Shaping a minibinder against an archaeal homing endonuclease domain

The target is a DOD-type homing endonuclease domain-containing protein from Candidatus Calditenuaceae archaeon HR02: MFKKPVDIDRIRPFVEHCERCISMFLRGFCDSEGCVSEDGTITVYNADYKLLTYVIYLLERIGIETTQREPRINRRVGRLFRDTRSGKLYKSRKNVYYIEIWRGFNKRFYEKVGFTIERKRIRLEEYLRRRGLIPTTSPSLFLPTYP

The starting design is an 89-residue minibinder: MKKLSKEILFELFAYFLALKLIAKKNYGMEEKIDKVMKLLKKIDNGDGDDDDYKEVQKLLKKLFKILKKKDKKKDIKEKSKTIIKKYFQ

Predicted complex (target, then binder):
């Protein structure tokens, strides 16, 4: 049973079982929390700083570098809520952090991790194609690639 | 449907473990992820049958539909079959 906040030591044996397991964990994480900007930057967002730090480590394990060695703070979103029962005001605060994969490693990310979500995969492929890093037609365009 | 190797089962487990760690209750993913992970363990133990494999595929389709919703619905076309094709067909 895996609870939040995440205990990294408990998941390490499953994630780090092999390089392909690392790649598949990263793929699942990025399918959900990753995005590809118009300029080709792959960014991953999460509220759990330690989990993103672990993601940086896993990326490095498969030869993919990030632009910073640790997660950066994104934006704080504050909300005020009134409890209808007590009348008490609550402020919801959520720090959201992000990491960026260095674009020089986008081809390696595409080959080793990739995206299952088509929109994200197509945006990454568009970047790689613009840079001449993959051919105009690629056998892996609609299929996952694994190391 | 061919049986999955131990290696493929571990890889699928790692994928769903990632989804489990980031799932939110509001999207209805957590229950489906837990069931997939239990089915993968059952199959790994040699206790899986054809219905278990079919249920994994069914749950995968539902989970990818939810992930597409989170991706702001720009492409609602079903594309969940990429992993299914790789590992089940």

The binder's first helix lies along a mostly helical target surface, where hydrophobic Phe14, Met24, Phe25 and Phe29 sit among polar His17, Arg20, Asp31, Ser32 and Glu33. All structures here are computed, as is every judgment that binding rises, falls or holds. Each round modifies the working design, the best so far. Substituted residues belong to the binder, and the residues they touch to the target.

Round one changes Ile22 to Ala and Lys41 to Ile. Ile22 rests against Phe29, Ser32 and Glu33, while Lys41 has no lasting partner. Of the two designs, the variant is predicted to bind far better, and it becomes the working design. Ala22 keeps Phe29 and hydrogen-bonds through its backbone to Asn46, and Ile41 reaches Met1. Trading a charge for hydrophobic contact may help, but neither substitution is tested alone.

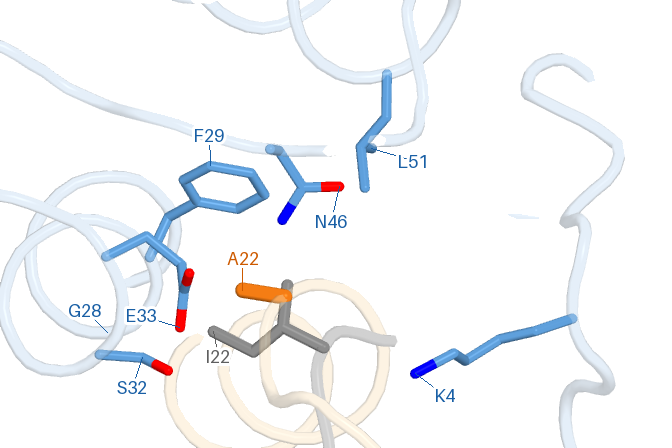
Ile22 to Ala near Phe29, Ser32 and Glu33, with the old side chain gray, the new one orange and target residues blue. These views use one predicted model apiece and draw its polar contacts as dashes; only those that persist from model to model count as bonds in the text.

Round two brings Leu19 to Ala, Lys65 to Ser and Lys79 to Gln. Leu19 lies against Gly28, and neither lysine holds the target. Predicted binding improves, and all three are carried forward. The binder shifts, with Ala19 grazing Gly28 and Ser65 still free. Gln79 touches Asp31 and hydrogen-bonds to the backbone of Gly28 and Ser32. An uncharged residue may settle here more easily than lysine, though the credit cannot be divided.

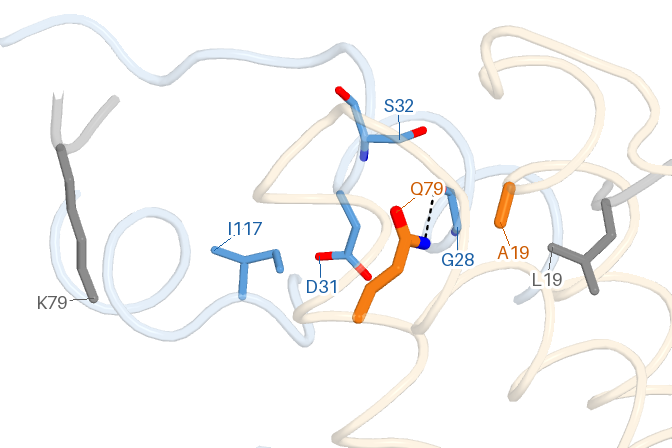
Lys79 to Gln and Leu19 to Ala near Gly28, Asp31 and Ser32, with the old binder overlaid on the new pose.

Round three tries Glu11 to Pro and Thr82 to Ile. Glu11 touches Met24 and forms a salt bridge with Arg20, while Thr82 meets Thr116 and Phe142. Think of the pair as neutral for predicted binding, so the working design stays. Pro11 contacts Arg20, Cys21 and Met24, and Ile82 keeps only Thr116. The salt bridge appears dispensable.

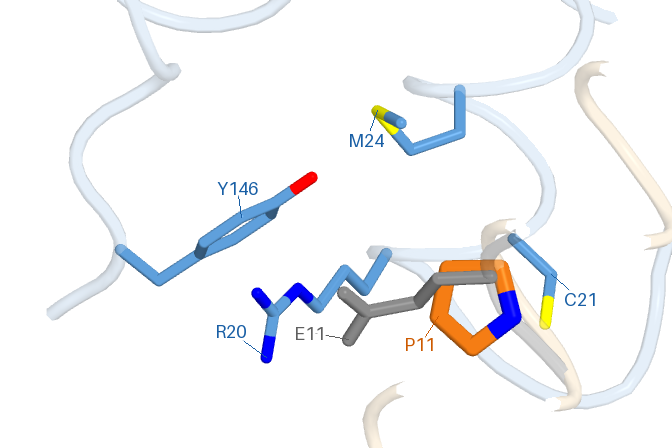
Glu11 to Pro beside Arg20, Cys21 and Met24.

Round four combines Ala14 to Arg, Tyr15 to Leu and Tyr87 to Met. Ala14 nestles against Cys21 and Phe25, and Tyr87 brushes Leu143. Tyr15 spans Met24, Arg27 and Gly28, hydrogen-bonding to Asp31 and Thr116. Predicted affinity falls steeply, and the variant is dropped. No reliable bound arrangement emerges. Arg14 is the likeliest culprit, since a long, charged side chain would crowd that hydrophobic spot, but it is not tested alone.

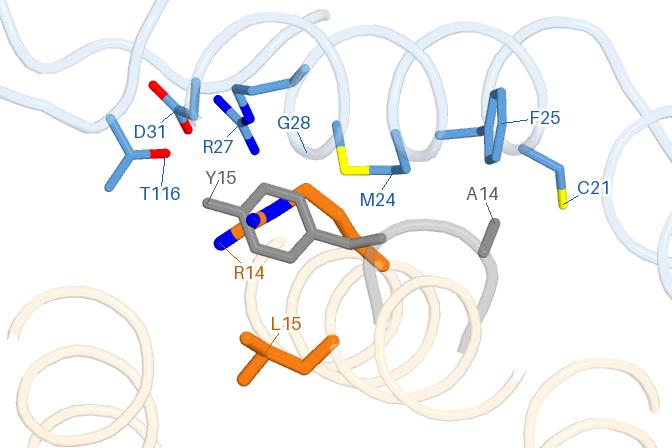
Ala14 to Arg and Tyr15 to Leu near Cys21, Met24, Phe25 and Asp31.

Round five makes Phe10 to Leu, Glu11 to Lys and Ile33 to Met. Phe10 touches the target's Phe14 and His17, Glu11 pairs with Arg20, and Ile33 skims Arg10. Between variant and working design, the prediction favors neither, and the variant is set aside. Leu10 keeps His17, Met33 finds Phe2, and Lys11 still lies against Arg20 and Met24. Even reversing that charge seems tolerable.

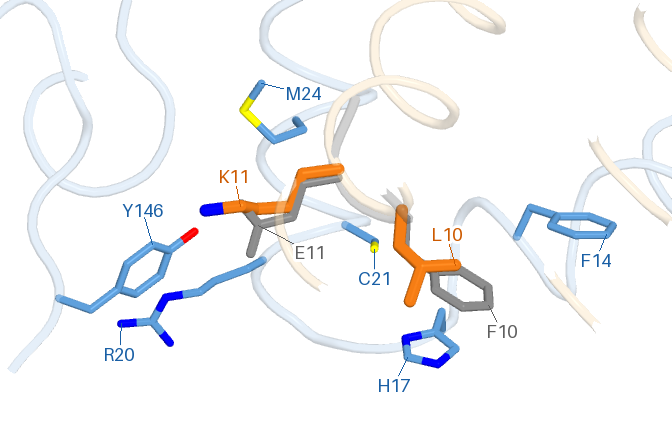
Glu11 to Lys and Phe10 to Leu near the target's Phe14, His17 and Arg20.

Round six takes Tyr15 to Arg and Leu21 to Tyr. Tyr15 bonds to Asp31 and Thr116, and Leu21 sits among Val6, Phe25 and Leu51. Modelled binding is essentially unaffected, and neither is kept. Arg15 retains the Thr116 bond and forms a salt bridge with Asp31, perhaps offset by repulsion from Arg27. Tyr21 contacts Val6 and Ile11, with a backbone hydrogen bond to Lys3.

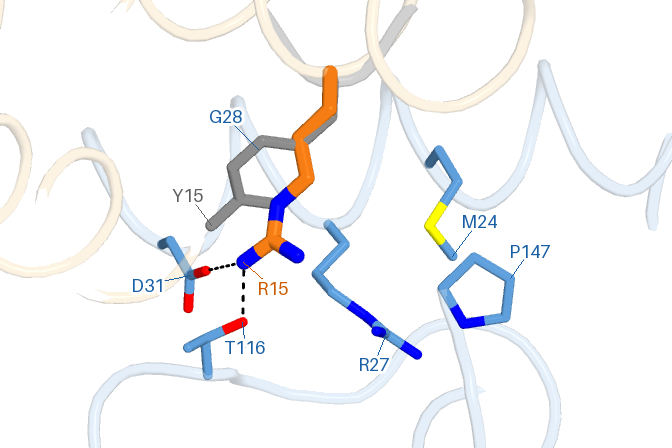
Tyr15 to Arg beside Arg27, Asp31 and Thr116.

Round seven changes Ile76 to Tyr, Thr82 to Gln and Lys86 to Val. The originals touch Ser32, Thr116 with Phe142, and Phe142, respectively. Consider this an even trade in predicted binding, leaving the working design in place. Gln82 keeps Thr116 and Val86 keeps Phe142. Tyr76 hydrogen-bonds to Glu33, but the binder's Lys73 loses its salt bridge there, possibly cancelling the gain.

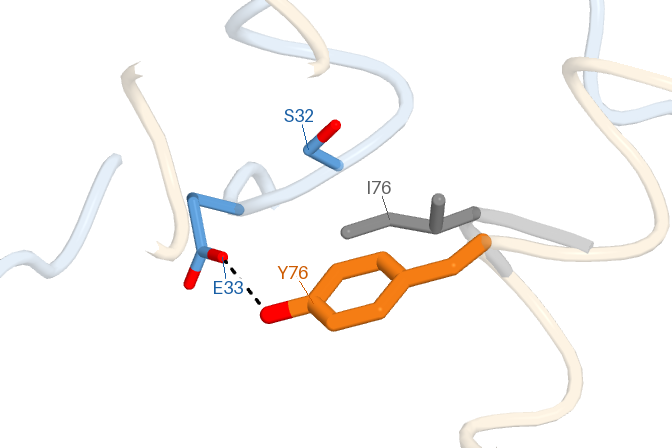
Ile76 to Tyr beside Ser32 and Glu33.

Round eight pairs Tyr15 to Ala with Thr82 to Ile. Tyr15 stretches from Met24 to Asp31 and Thr116, and Thr82 touches Thr116 and Phe142. Computed affinity hardly moves, and the variant is not adopted. Ala15 keeps only Met24, and Ile82 only Thr116. Despite its many contacts, the tyrosine looks replaceable, which strengthens the suspicion of Arg14 in round four.

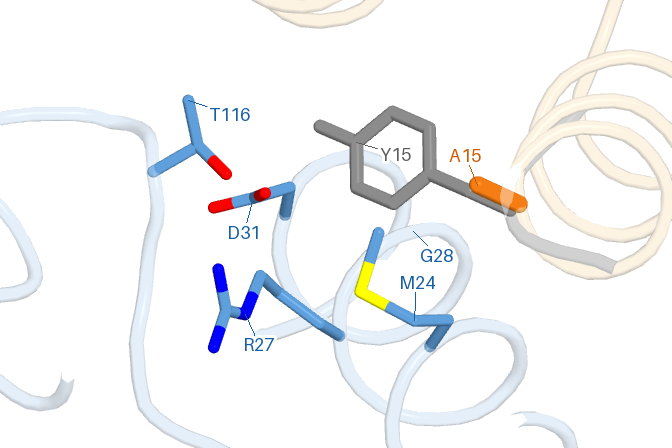
Tyr15 to Ala near Met24, Arg27 and Asp31.

Round nine tries Asp49 to Ser and Ile83 to Met, where neither original steadily touches the target. Neither design is predicted to bind better, so nothing changes. Ser49 remains free and Met83 only brushes Met24, probably too lightly to matter.

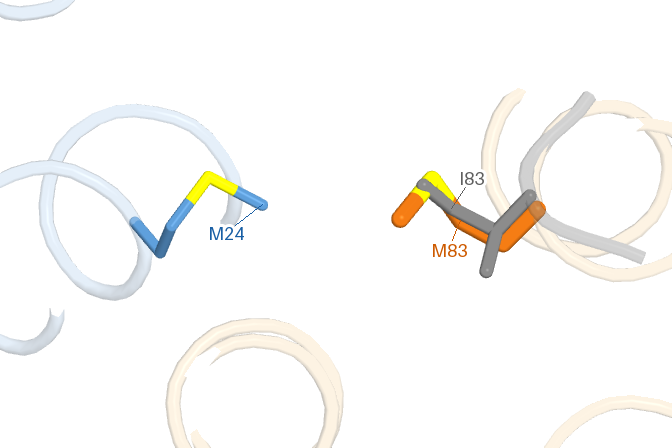
Ile83 to Met near Met24.

Round ten brings Asp75 to Gln and Tyr87 to Leu. Asp75 forms salt bridges with Arg119 and Lys120, and Tyr87 grazes Leu143. Predicted binding holds level, and the working design stands. Gln75 leans on Ile117 instead, while Leu87 loses contact. Competition from water may make those salt bridges worth little.

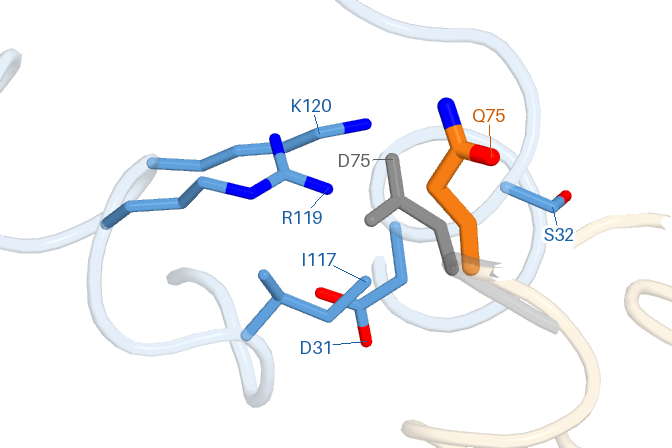
Asp75 to Gln near Ile117, Arg119 and Lys120.

Round eleven makes Ala18 to Gly, Leu21 to Ile and Asp75 to Glu. Ala18 fits against Phe25, Gly28 and Phe29, Leu21 against Val6, Phe25 and Leu51, and Asp75 pairs with Arg119 and Lys120. Think of these as neutral in the model, with none retained. Gly18 touches its partners only lightly, Ile21 adds Phe29, and Glu75 keeps the Arg119 bridge. Such conservative changes probably preserve the fit.

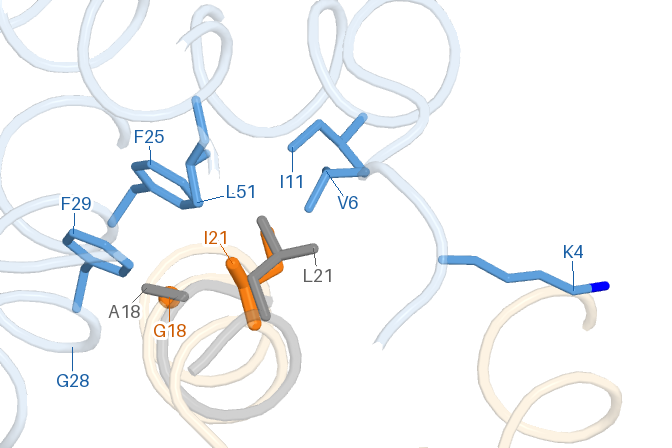
Leu21 to Ile and Ala18 to Gly near Val6, Phe25, Phe29 and Leu51.

Round twelve combines Phe10 to Met, Ala18 to Gly and Gln79 to Pro. Phe10 touches the target's Phe14 and His17, Ala18 faces Phe25, Gly28 and Phe29, and Gln79 bonds to the backbone of Gly28 and Ser32. Expected affinity is about the same, and the variant is left behind. Met10 keeps His17, Gly18 loosens, and Pro79 rests against Thr116 and Ile117. Nonpolar contact may stand in for glutamine's hydrogen bonds.

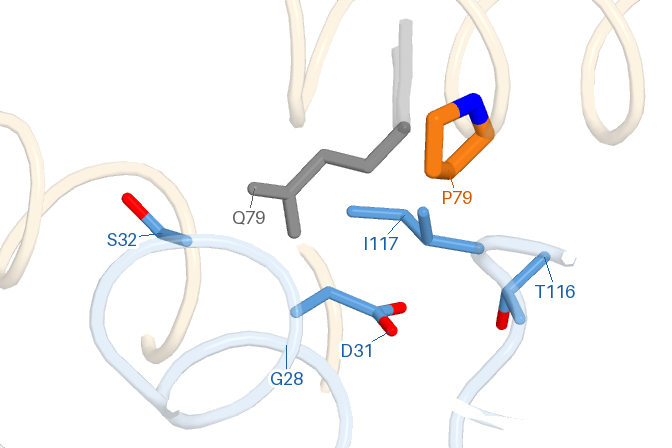
Gln79 to Pro near Gly28, Ser32, Thr116 and Ile117.

Round thirteen takes Phe10 to Gln and Met37 to Lys. Both originals touch the target's Phe14, with Phe10 also meeting His17 and Met37 meeting Arg10. The two designs are predicted to bind about equally, so the working design remains. Gln10 hydrogen-bonds to His17, and Lys37 still contacts Phe14, presumably through its hydrocarbon stem.

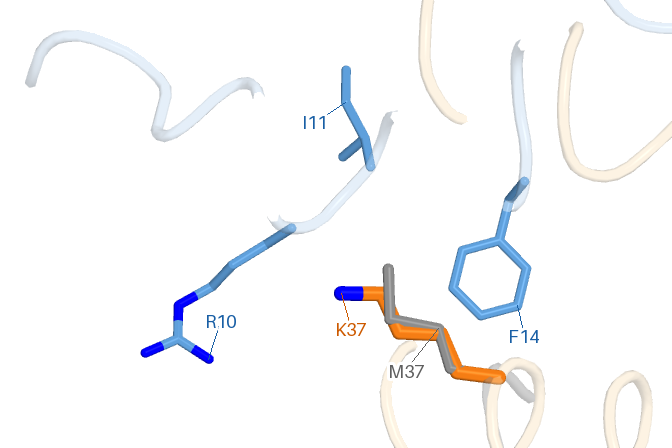
Met37 to Lys near the target's Arg10, Ile11 and Phe14.

Round fourteen changes Asp44 to Leu and Glu78 to Val. Asp44 touches and hydrogen-bonds to His17, and Glu78 lies against Ile117. Predicted binding suffers badly, and both are discarded. The binder adopts a different pose, in which neither new residue holds the target. Losing the His17 bond or the acidic charges may be responsible, but the contacts do not settle it.

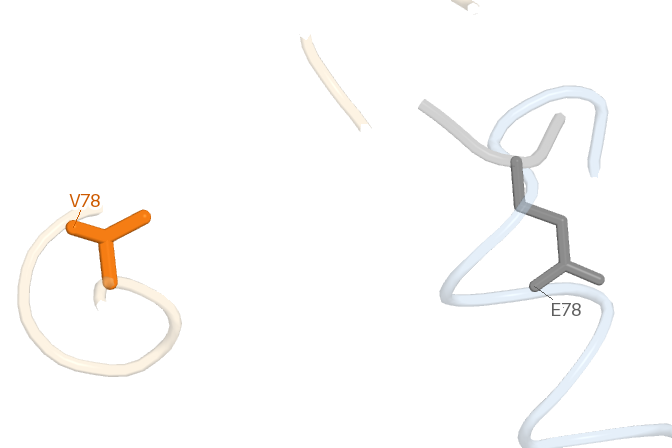
Glu78 to Val, with the old binder overlaid on the new pose and no target residue near enough to draw.

Round fifteen tries Leu21 to Phe and Asp75 to Asn. Leu21 contacts Val6, Phe25 and Leu51, and Asp75 bridges to Arg119 and Lys120. Count this as neutral for computed binding, with neither carried forward. Phe21 meets Phe2, Val6, Ile11 and Phe25, suggesting a roomy hydrophobic patch. Asn75 hydrogen-bonds to Arg119 and the Ser32 backbone.

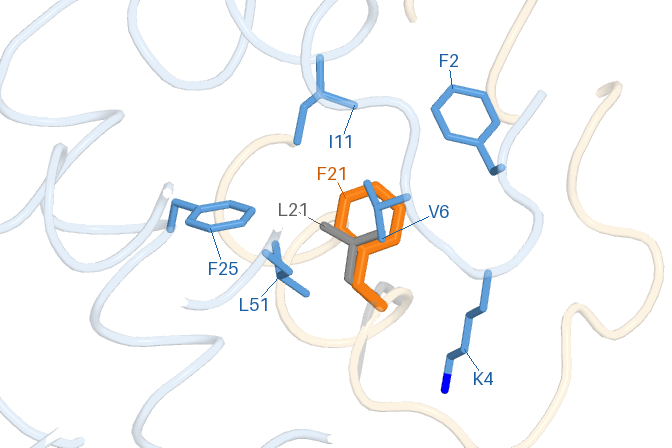
Leu21 to Phe among Phe2, Val6, Ile11 and Phe25.

Round sixteen brings Tyr15 to Arg, Ala19 to Ile and Ala22 to Leu. Tyr15 bonds to Asp31 and Thr116, Ala19 skims Gly28, and Ala22 now touches Glu33. Predicted affinity shows no real departure, and the working design stays. Arg15 again pairs with Asp31 near Arg27, Ile19 presses on Gly28, and Leu22 reaches Phe29, Ser32 and Glu33. Since bulk returns without evident cost, smallness at 19 and 22 probably does not explain the earlier gains.

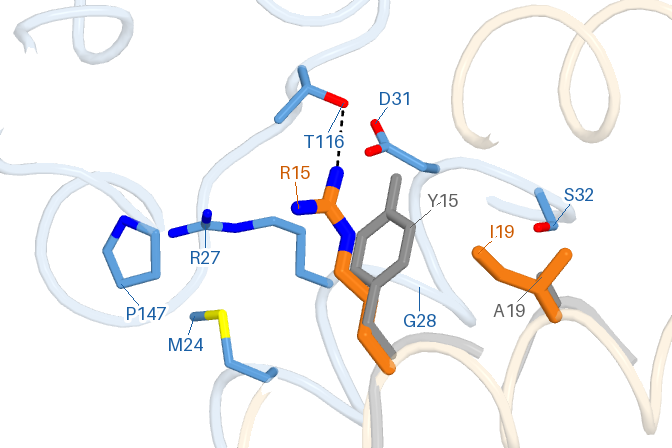
Tyr15 to Arg and Ala19 to Ile near Arg27, Gly28 and Asp31.

The best design overall comes from round two. It carries Ala19, Ala22, Ile41, Ser65 and Gln79, and is predicted to bind far better than the start: MKKLSKEILFELFAYFLAAKLAAKKNYGMEEKIDKVMKLLIKIDNGDGDDDDYKEVQKLLKKLFSILKKKDKKKDIKEQSKTIIKKYFQ

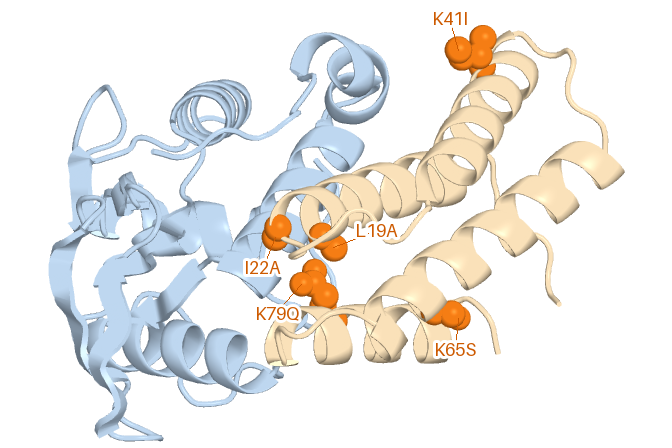
The final complex, with the target pale blue, the binder pale orange and side chains that differ from the start as orange spheres.

The predictions favor a binder whose first helix lays nonpolar side chains along the target's Phe25: alanine at 14, alanine or glycine at 18, leucine at 17, and a sizeable aliphatic or aromatic residue at 21. On the second helix, Met37, Leu40 and Ile41 cover the target's Phe14, while Glu30 and Asp34 pair with Arg10. Uncharged residues at 41 and 79 accompany the predicted gains. Positions 10, 11, 15 and 75 accept varied chemistry, and extra polar contacts there bring no evident reward. The changes to avoid are those in the steep predicted losses: most plausibly a large, charged residue at 14, and hydrophobic replacements for Asp44 and Glu78 together.